The target was YxiS, a protein from Bacillales; the sequence used here may represent only one domain of it. The binder was a minibinder of 81 residues, a small helical protein in which the second and third helices supplied most of the contacts. All structures and all changes in binding described here were computed by a model that scores predicted interfaces; none was measured.

Target sequence: MNSKEMEQIIIERYKQDEDTMILVFAQWCVNHGLDAVELYMRAYPHQVSNGRLLETLALTAPKEEAGDIDDETVLQVLSLFGNEELAFVVSEEIDRRLKNNR

Starting binder sequence: MSKAEEVLEALEKVAPLIPENGDILKDPKVSRKVKLIFVIVILSELIKAMRGGGKLDEEEKEIIREIMKILIEALDEVAKS

Structure prediction before any mutation:
Amino acid sequence: MNSKEMEQIIIERYKQDEDTMILVFAQWCVNHGLDAVELYMRAYPHQVSNGRLLETLALTAPKEEAGDIDDETVLQVLSLFGNEELAFVVSEEIDRRLKNNR
Amino acid sequence: MSKAEEVLEALEKVAPLIPENGDILKDPKVSRKVKLIFVIVILSELIKAMRGGGKLDEEEKEIIREIMKILIEALDEVAKS
């Protein structure tokens, strides 16, 4: 299998699995003291259950043990998954933080 | 030992869950986007393993937790490079 074929397989694989996107989002929330459930519900107000999000939150590390996740990192990951709803909510929170730190 | 080498050694202990594609992270010809996706795929497999209903003993779970912390740091570094 050549490098181009491997890249295509990897890209198709991530499109089928949102758990990692949720993990990166959840860890970013933990690092900034944000309520991941609240932000997720803002992006997806019609969802009945947050079980997958809660299971993923259990896999996050405390802020003191986790490395930094830049705002651009979380936005790039969400963009790779095509998740515009969550990316918009995240960008709003980033904008609010930056305006409050003027 | 580098963070990448440490990740690869730890992944060998749970290798049935992950494709053998570690050379992608070291290849300067591979784009930043593809390196990000590779790390994301590995994290996805580790999340599935942690959910897998007790196939892993406690030592293996702790190794996976450490790998996940390292992979999140690597994800951030790749995204910023």

The site on the target combined a greasy patch, which included Ile10, Ile11, Tyr14, Leu80 and Phe81, with acidic residues such as Asp17, Asp19 and Asp70. In the starting model, the binder's Ile37 and Ile40, on its second helix, lay against the greasy patch and its surroundings. Lys48 and Arg51, further along that helix, paired with Asp17 and Asp19, and Lys80 on the third helix paired with Asp70. This starting design was the first lead.

The first variant carried asparagine in place of Leu43, tyrosine in place of Ser44 and leucine in place of Met68. Its predicted binding trailed that of the current lead, which was kept. Leu43 had rested on the target's Thr20, while Ser44 had hydrogen-bonded to Asp17 through its side chain and to Thr20 through its backbone. Met68 had made only slight contact with Leu23. The variant had no reliable modelled pose, so its new contacts could not be read. One plausible factor was the bulk of tyrosine where a small serine had fitted.

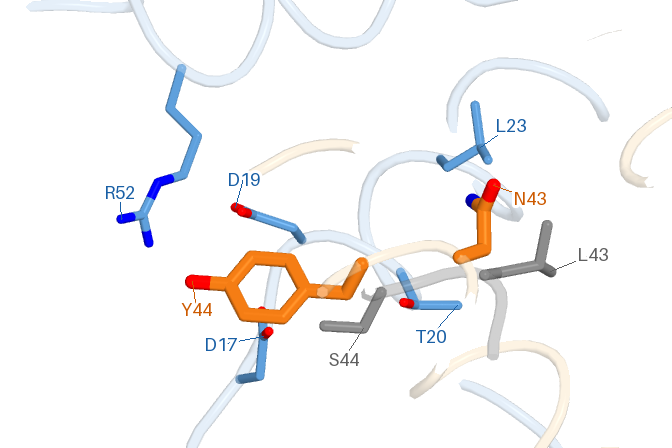
Tyrosine in place of Ser44 and asparagine in place of Leu43, with the old side chains in gray, the new ones in orange and target residues including Asp17, Asp19 and Thr20 in blue. In every panel, a dashed line is a polar contact in that particular model; some don't hold up in repeat predictions, and the text doesn't count them.

The next variant was scored with glutamine in place of Glu45, isoleucine in place of Glu73 and proline in place of Ala79. The predicted verdict was a loss, and the lead stood. Glu45 had held no steady contact and Glu73 had only grazed the target's Gly67. Ala79, on the third helix, had sat against Thr73 and hydrogen-bonded to Gln76 through its backbone. No dependable pose was obtained, but proline is generally a poor fit within a helix, which may have contributed.

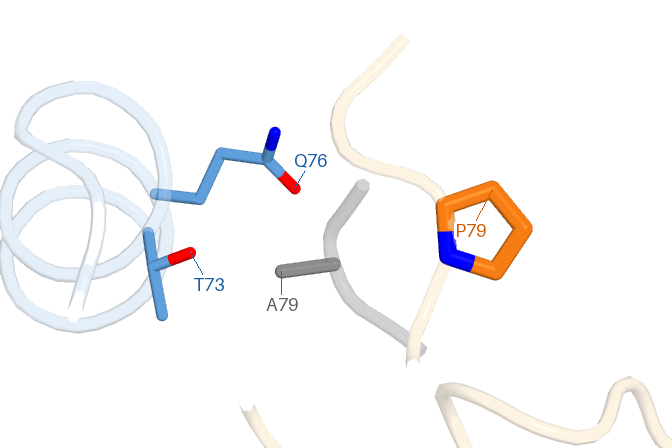
Proline in place of Ala79, shown with the target's Thr73 and Gln76.

For binding to the target, serine in place of Ile37 together with lysine in place of Leu75 was predicted to be detrimental, and the lead was unchanged. Ile37, in the middle of the second helix, had nestled among Ile10, Ile11, Tyr14 and Leu80 of the target; Leu75, on the third, had rested on Val77. The model did not settle on a pose for the variant. Both replacements put a more polar side chain where a greasy one had met greasy neighbors, a likely reason for the loss.

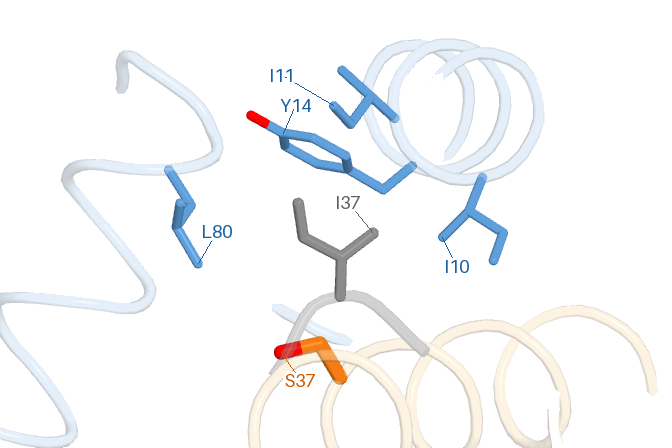
Serine in place of Ile37, shown with the target's Ile10, Ile11, Tyr14 and Leu80.

In this binder, valine in place of Ile37, alanine in place of Leu43 and glutamine in place of Glu73 were together predicted to reduce binding, so the lead was retained. The first two positions had contacted the greasy patch and Thr20 respectively, and Glu73 had only grazed Gly67. Again the pose was uncertain. Valine and alanine are greasy but smaller than the residues they replaced, so lost packing was a reasonable inference, though the separate effects could not be told apart.

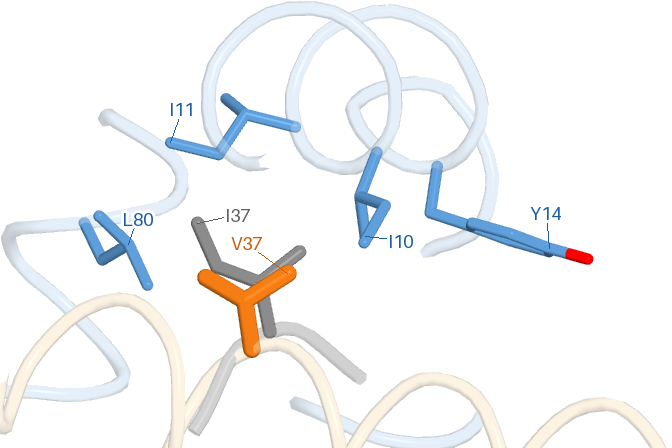
Valine in place of Ile37, shown with the target's Ile10, Ile11, Tyr14 and Leu80.

Given alanine in place of Lys48 and valine in place of Ile72, the binder was expected to bind the target worse, and neither replacement was carried forward. Lys48 had formed a salt bridge with the target's Asp17, and Ile72, on the third helix, had packed against Ile69. No trustworthy pose emerged. Alanine cannot carry the charge needed for that salt bridge, which probably mattered, but the smaller valine may have contributed as well.

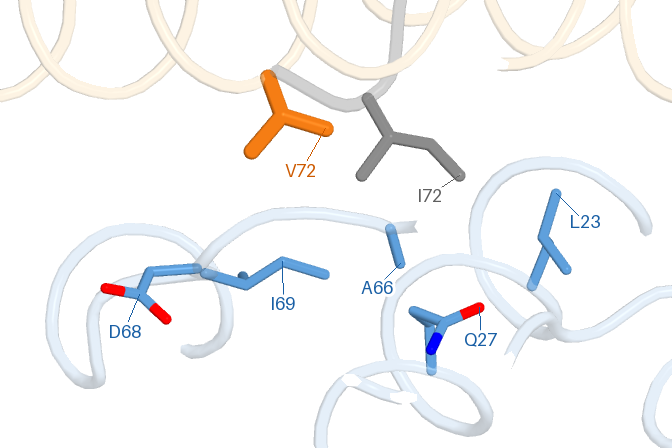
Valine in place of Ile72, shown with target residues including Leu23, Asp68 and Ile69.

Predicted binding by the variant with arginine in place of Ile47 and asparagine in place of Asp76 far surpassed that of the current lead, and it became the new lead. Ile47 had packed on Asp19, Leu23 and Leu59; Arg47 hydrogen-bonded to Gln27 and to the backbone of Leu59 while still lying against Leu59. Asp76 had sat close to the like-charged Asp70. Asn76 hydrogen-bonded to the backbone of both Asp68 and Asp70 and kept the bond to Thr73. The binder also shifted, gaining hydrogen bonds from Asp27 to Ser3 and from Arg32 to Gln76, while Leu43 and Ser44 lost their contacts with Thr20. Relief of the repulsion at Asp70 probably helped, but the pair was not separated.

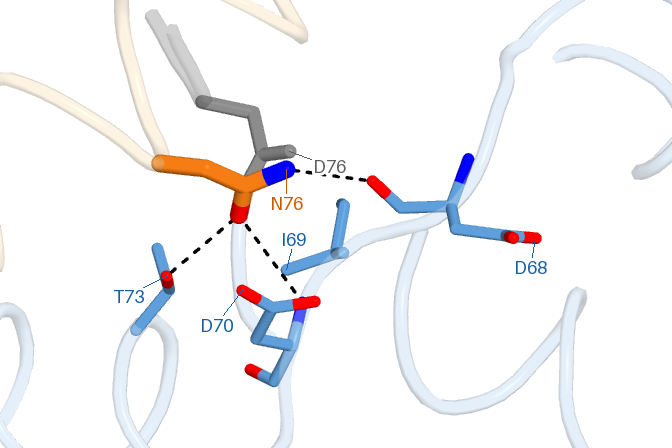
Asparagine in place of Asp76, shown with the target's Asp68, Ile69, Asp70 and Thr73.

A variant was then scored with arginine in place of Lys33 and histidine in place of Phe38. The predicted verdict was a large loss, and the lead remained. Lys33 had touched Leu80 and Phe81, and Arg33 kept only Leu80. Phe38 had packed on Ile10, whereas His38 had no steady contact. Arg47 also lost its hydrogen bond to the backbone of Leu59. Histidine is more polar than phenylalanine and so probably less suited to a greasy neighbor.

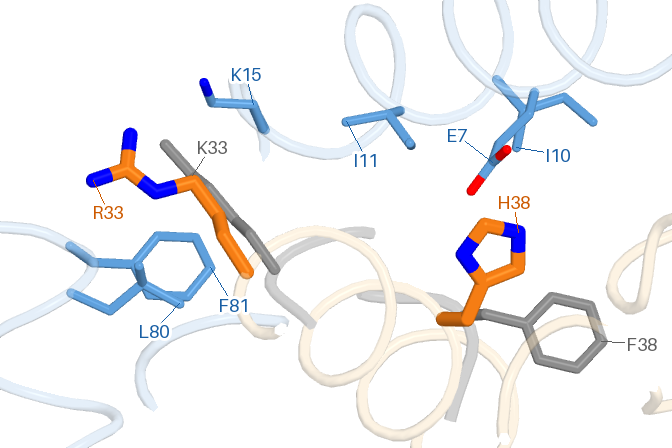
Arginine in place of Lys33 and histidine in place of Phe38, shown with target residues including Ile10, Leu80 and Phe81.

For binding to the target, methionine in place of both Leu43 and Lys80 was predicted to be neutral, and the lead was left as it was. Leu43 had packed on Leu23, which Met43 only grazed. Lys80 had formed a salt bridge with Asp70; Met80 lay against Glu72 instead. Lys48 also came near the like-charged Arg13. These contacts alone would have suggested a loss, so they did not explain the result.

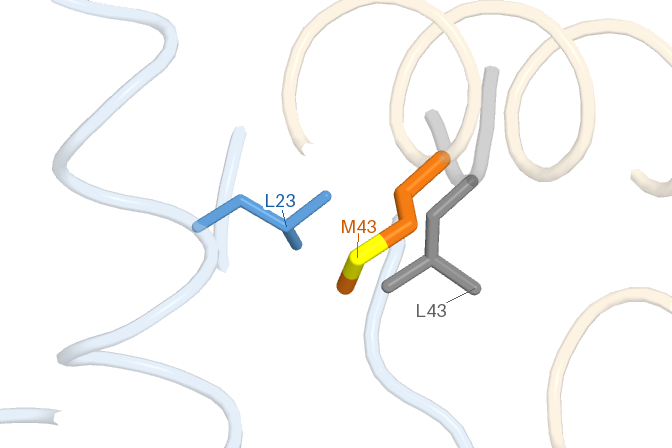
Methionine in place of Leu43, shown with the target's Leu23.

In this binder, phenylalanine in place of Val41, tyrosine in place of Met68 and arginine in place of Lys80 were together predicted to boost binding, and all three were carried forward. Val41 had only brushed Thr20, whereas Phe41 packed on Arg13. Met68 had lacked steady contact, whereas Tyr68 hydrogen-bonded to Gln27 and packed on Gln27, Ala61 and Ala66. Arg80 preserved the salt bridge with Asp70. Arg47 exchanged its bond to Gln27 for one to the backbone of Thr60 and also reached Ala61. The larger aromatic side chains probably helped by filling space, although no replacement was tested alone.

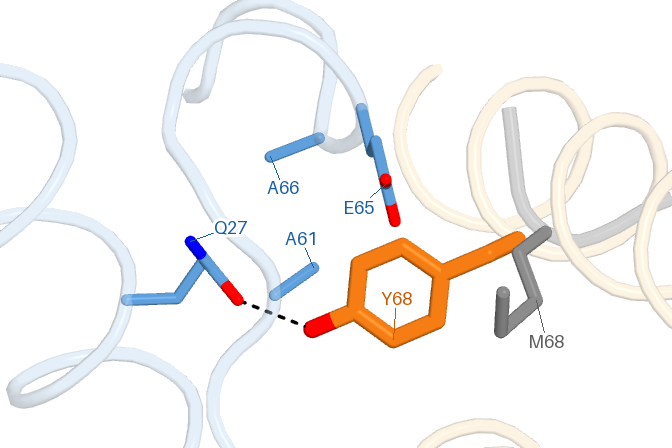
Tyrosine in place of Met68, shown with the target's Gln27, Ala61, Glu65 and Ala66.

With serine in place of Arg32 and phenylalanine in place of Arg47, the binder was expected to bind the target much worse, and the lead was kept. Ser32 lost the hydrogen bond to Gln76. Arg47 had bonded to the backbone of Leu59 and Thr60 and packed on Leu59 and Ala61; Phe47 packed on Leu23 and Leu59 without those bonds. Ile37 gained contacts with Ile11 and Leu80, but Lys33 and Leu36 came away from Phe81, and Phe38 from Ile10. The loss of polar bonding at both positions was a likely factor.

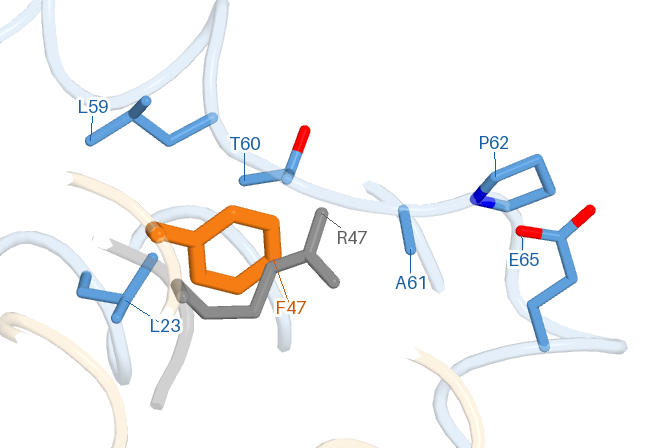
Phenylalanine in place of Arg47, shown with target residues including Leu23, Leu59, Thr60 and Ala61.

Predicted binding by the variant with isoleucine in place of Arg47, serine in place of Asp57 and serine in place of Asn76 trailed that of the lead by a wide margin, and none of the three was kept. Asp57, in a loop, had touched nothing steadily. Arg47 and Asn76 had both hydrogen-bonded to the target's backbone, Asn76 at Asp68 and Asp70. The variant's pose was not dependable. Isoleucine cannot make side-chain hydrogen bonds, which offered a partial explanation.

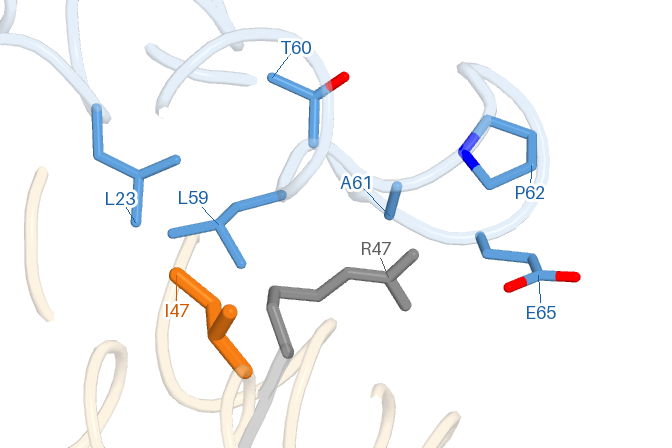
Isoleucine in place of Arg47, shown with target residues including Leu23, Leu59, Thr60 and Ala61.

Also scored was a variant with glutamate in place of Leu8, phenylalanine in place of Leu25 and glycine in place of Ser44. The predicted verdict was a loss, and the lead stood. Positions 8 and 25 had no steady target contact before or after. Ser44 had lightly touched Thr20, Leu23 and Leu59, of which Gly44 kept only Leu23. Elsewhere, Glu45 lost its salt bridge with the target's Arg13, which may have weakened the interface.

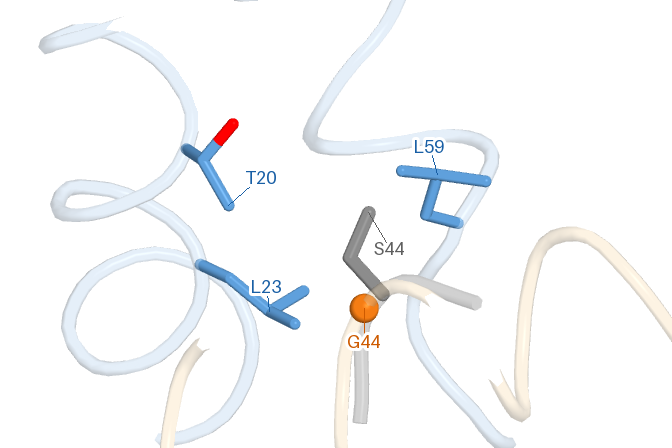
Glycine in place of Ser44, shown with the target's Thr20, Leu23 and Leu59.

For binding to the target, tyrosine in place of Phe41, tryptophan in place of Arg47 and aspartate in place of Arg51 were together predicted to be strongly detrimental, and the lead did not change. Phe41 had packed on Arg13, Arg47 had made its backbone bonds at Leu59 and Thr60, and Arg51, near the end of the second helix, had lain along Ala58 and Leu59. No firm pose was found. Aspartate is shorter than arginine and opposite in charge, so it was unlikely to replace those contacts.

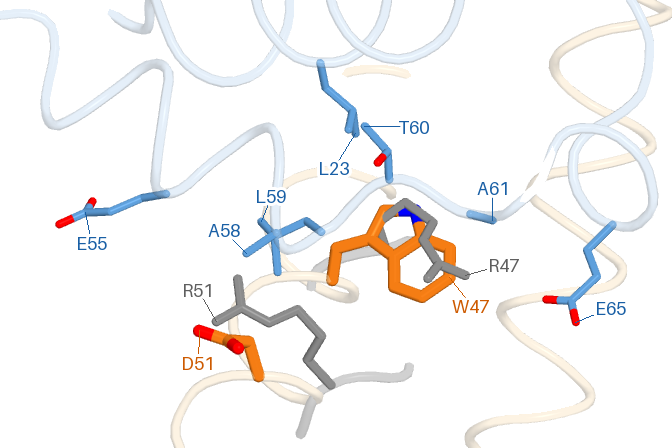
Tryptophan in place of Arg47 and aspartate in place of Arg51, shown with target residues including Ala58, Leu59 and Thr60.

In this binder, lysine in place of both Arg51 and Arg65 was predicted not to alter binding, and the lead was retained. Lys51 still packed on Ala58 and Leu59 and added a hydrogen bond to the backbone of Ala58. Lys65, on the third helix, kept the salt bridge with the target's Glu65. Both replacements preserved the positive charge, which probably accounted for the small effect.

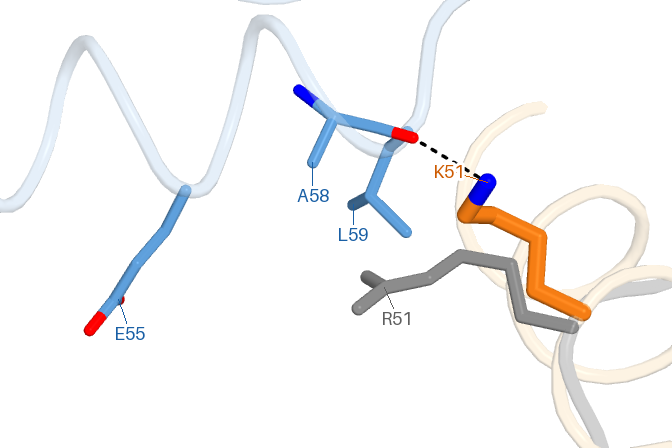
Lysine in place of Arg51, shown with the target's Glu55, Ala58 and Leu59.

Given serine in place of Pro19, proline in place of Leu36 and valine in place of Ile40, the binder was expected to bind the target much worse, so the lead was kept. Ser19 lost contact with Met6. Leu36 had packed on Val77 and Phe81, whereas Pro36 met only Leu80. Val40 kept Thr20, Val24 and Val77 but lost Met21. Arg32 lost its bond to Gln76, and Ile37 exchanged Ile10 for Ile11. Proline within the second helix was a plausible source of the disturbance, though it was not isolated.

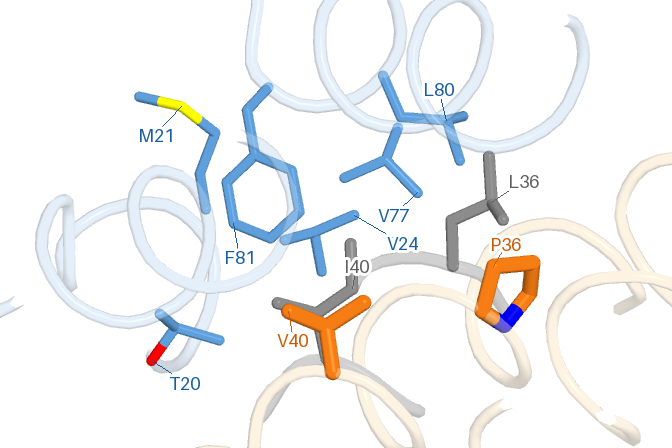
Valine in place of Ile40 and proline in place of Leu36, shown with target residues including Met21, Val77 and Phe81.

Predicted binding by the variant with proline in place of Ile18 and methionine in place of Arg47 trailed that of the lead by a wide margin, and the lead again stood. Position 18, in a loop, had no steady contact in either model. Met47 packed on Leu23 and Leu59 but made none of arginine's hydrogen bonds to the target's backbone. The pose shifted: Ile37 gained Ile11 and Leu80, while Ile24 lost Met6 and Leu36 lost Val77. The missing polar bonds probably contributed.

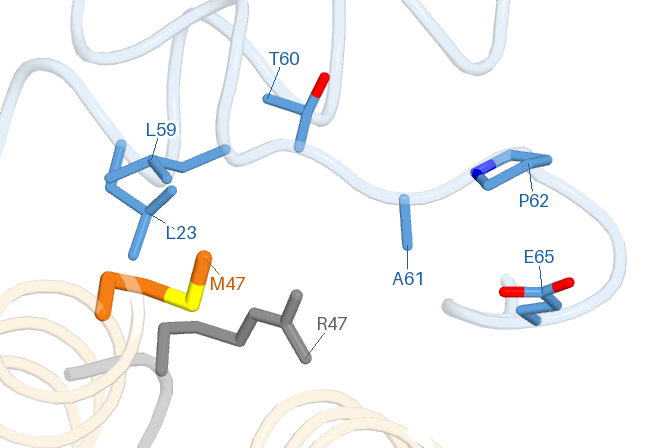
Methionine in place of Arg47, shown with target residues including Leu23, Leu59, Thr60 and Ala61.

The best design overall was therefore the lead carrying Phe41, Arg47, Tyr68, Asn76 and Arg80. Its predicted binding was far better than that of the starting design, and its modelled interface was confident.

Final binder sequence: MSKAEEVLEALEKVAPLIPENGDILKDPKVSRKVKLIFVIFILSELRKAMRGGGKLDEEEKEIIREIYKILIEALNEVARS

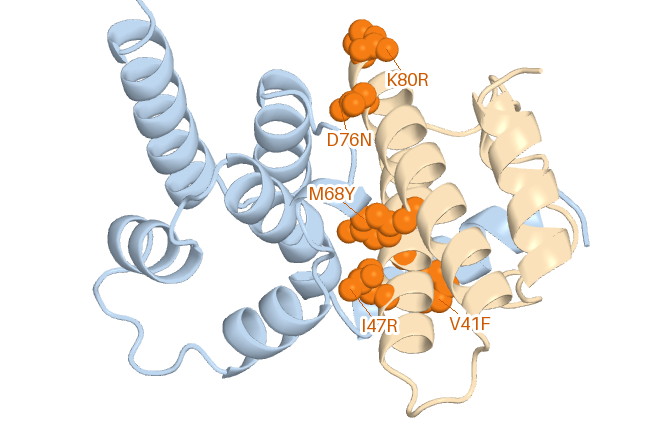
The whole final complex, with the target in pale blue, the binder in pale orange and the side chains that differ from the start as orange spheres.

Taken together, the predictions favored a binder whose second helix presented a greasy face to this target. Position 37 appeared to need a full-sized greasy side chain, since variants with serine and valine both fared worse, and Leu36, Phe38 and Ile40 seemed best left alone. Position 47 favored arginine, which could bond to the target's backbone at Leu59 and Thr60: every variant returning a greasy or aromatic residue there was predicted to be much worse, although each carried other replacements. Position 51 tolerated lysine as well as arginine, but aspartate appeared only in a strongly losing combination.

On the third helix, asparagine at position 76 suited the surroundings of Asp70 better than aspartate seemed to, and tyrosine at position 68 used both its ring and its polar group. A positive residue at position 80 could pair with Asp70, but methionine there, tested alongside another replacement, cost nothing in the prediction, so that salt bridge should not be considered essential. The predictions advised against polar or shortened side chains facing the greasy patch, added negative charge beside the target's acidic residues, and proline within the contacting helices. Because most replacements were tested in combination, these preferences remain inferences.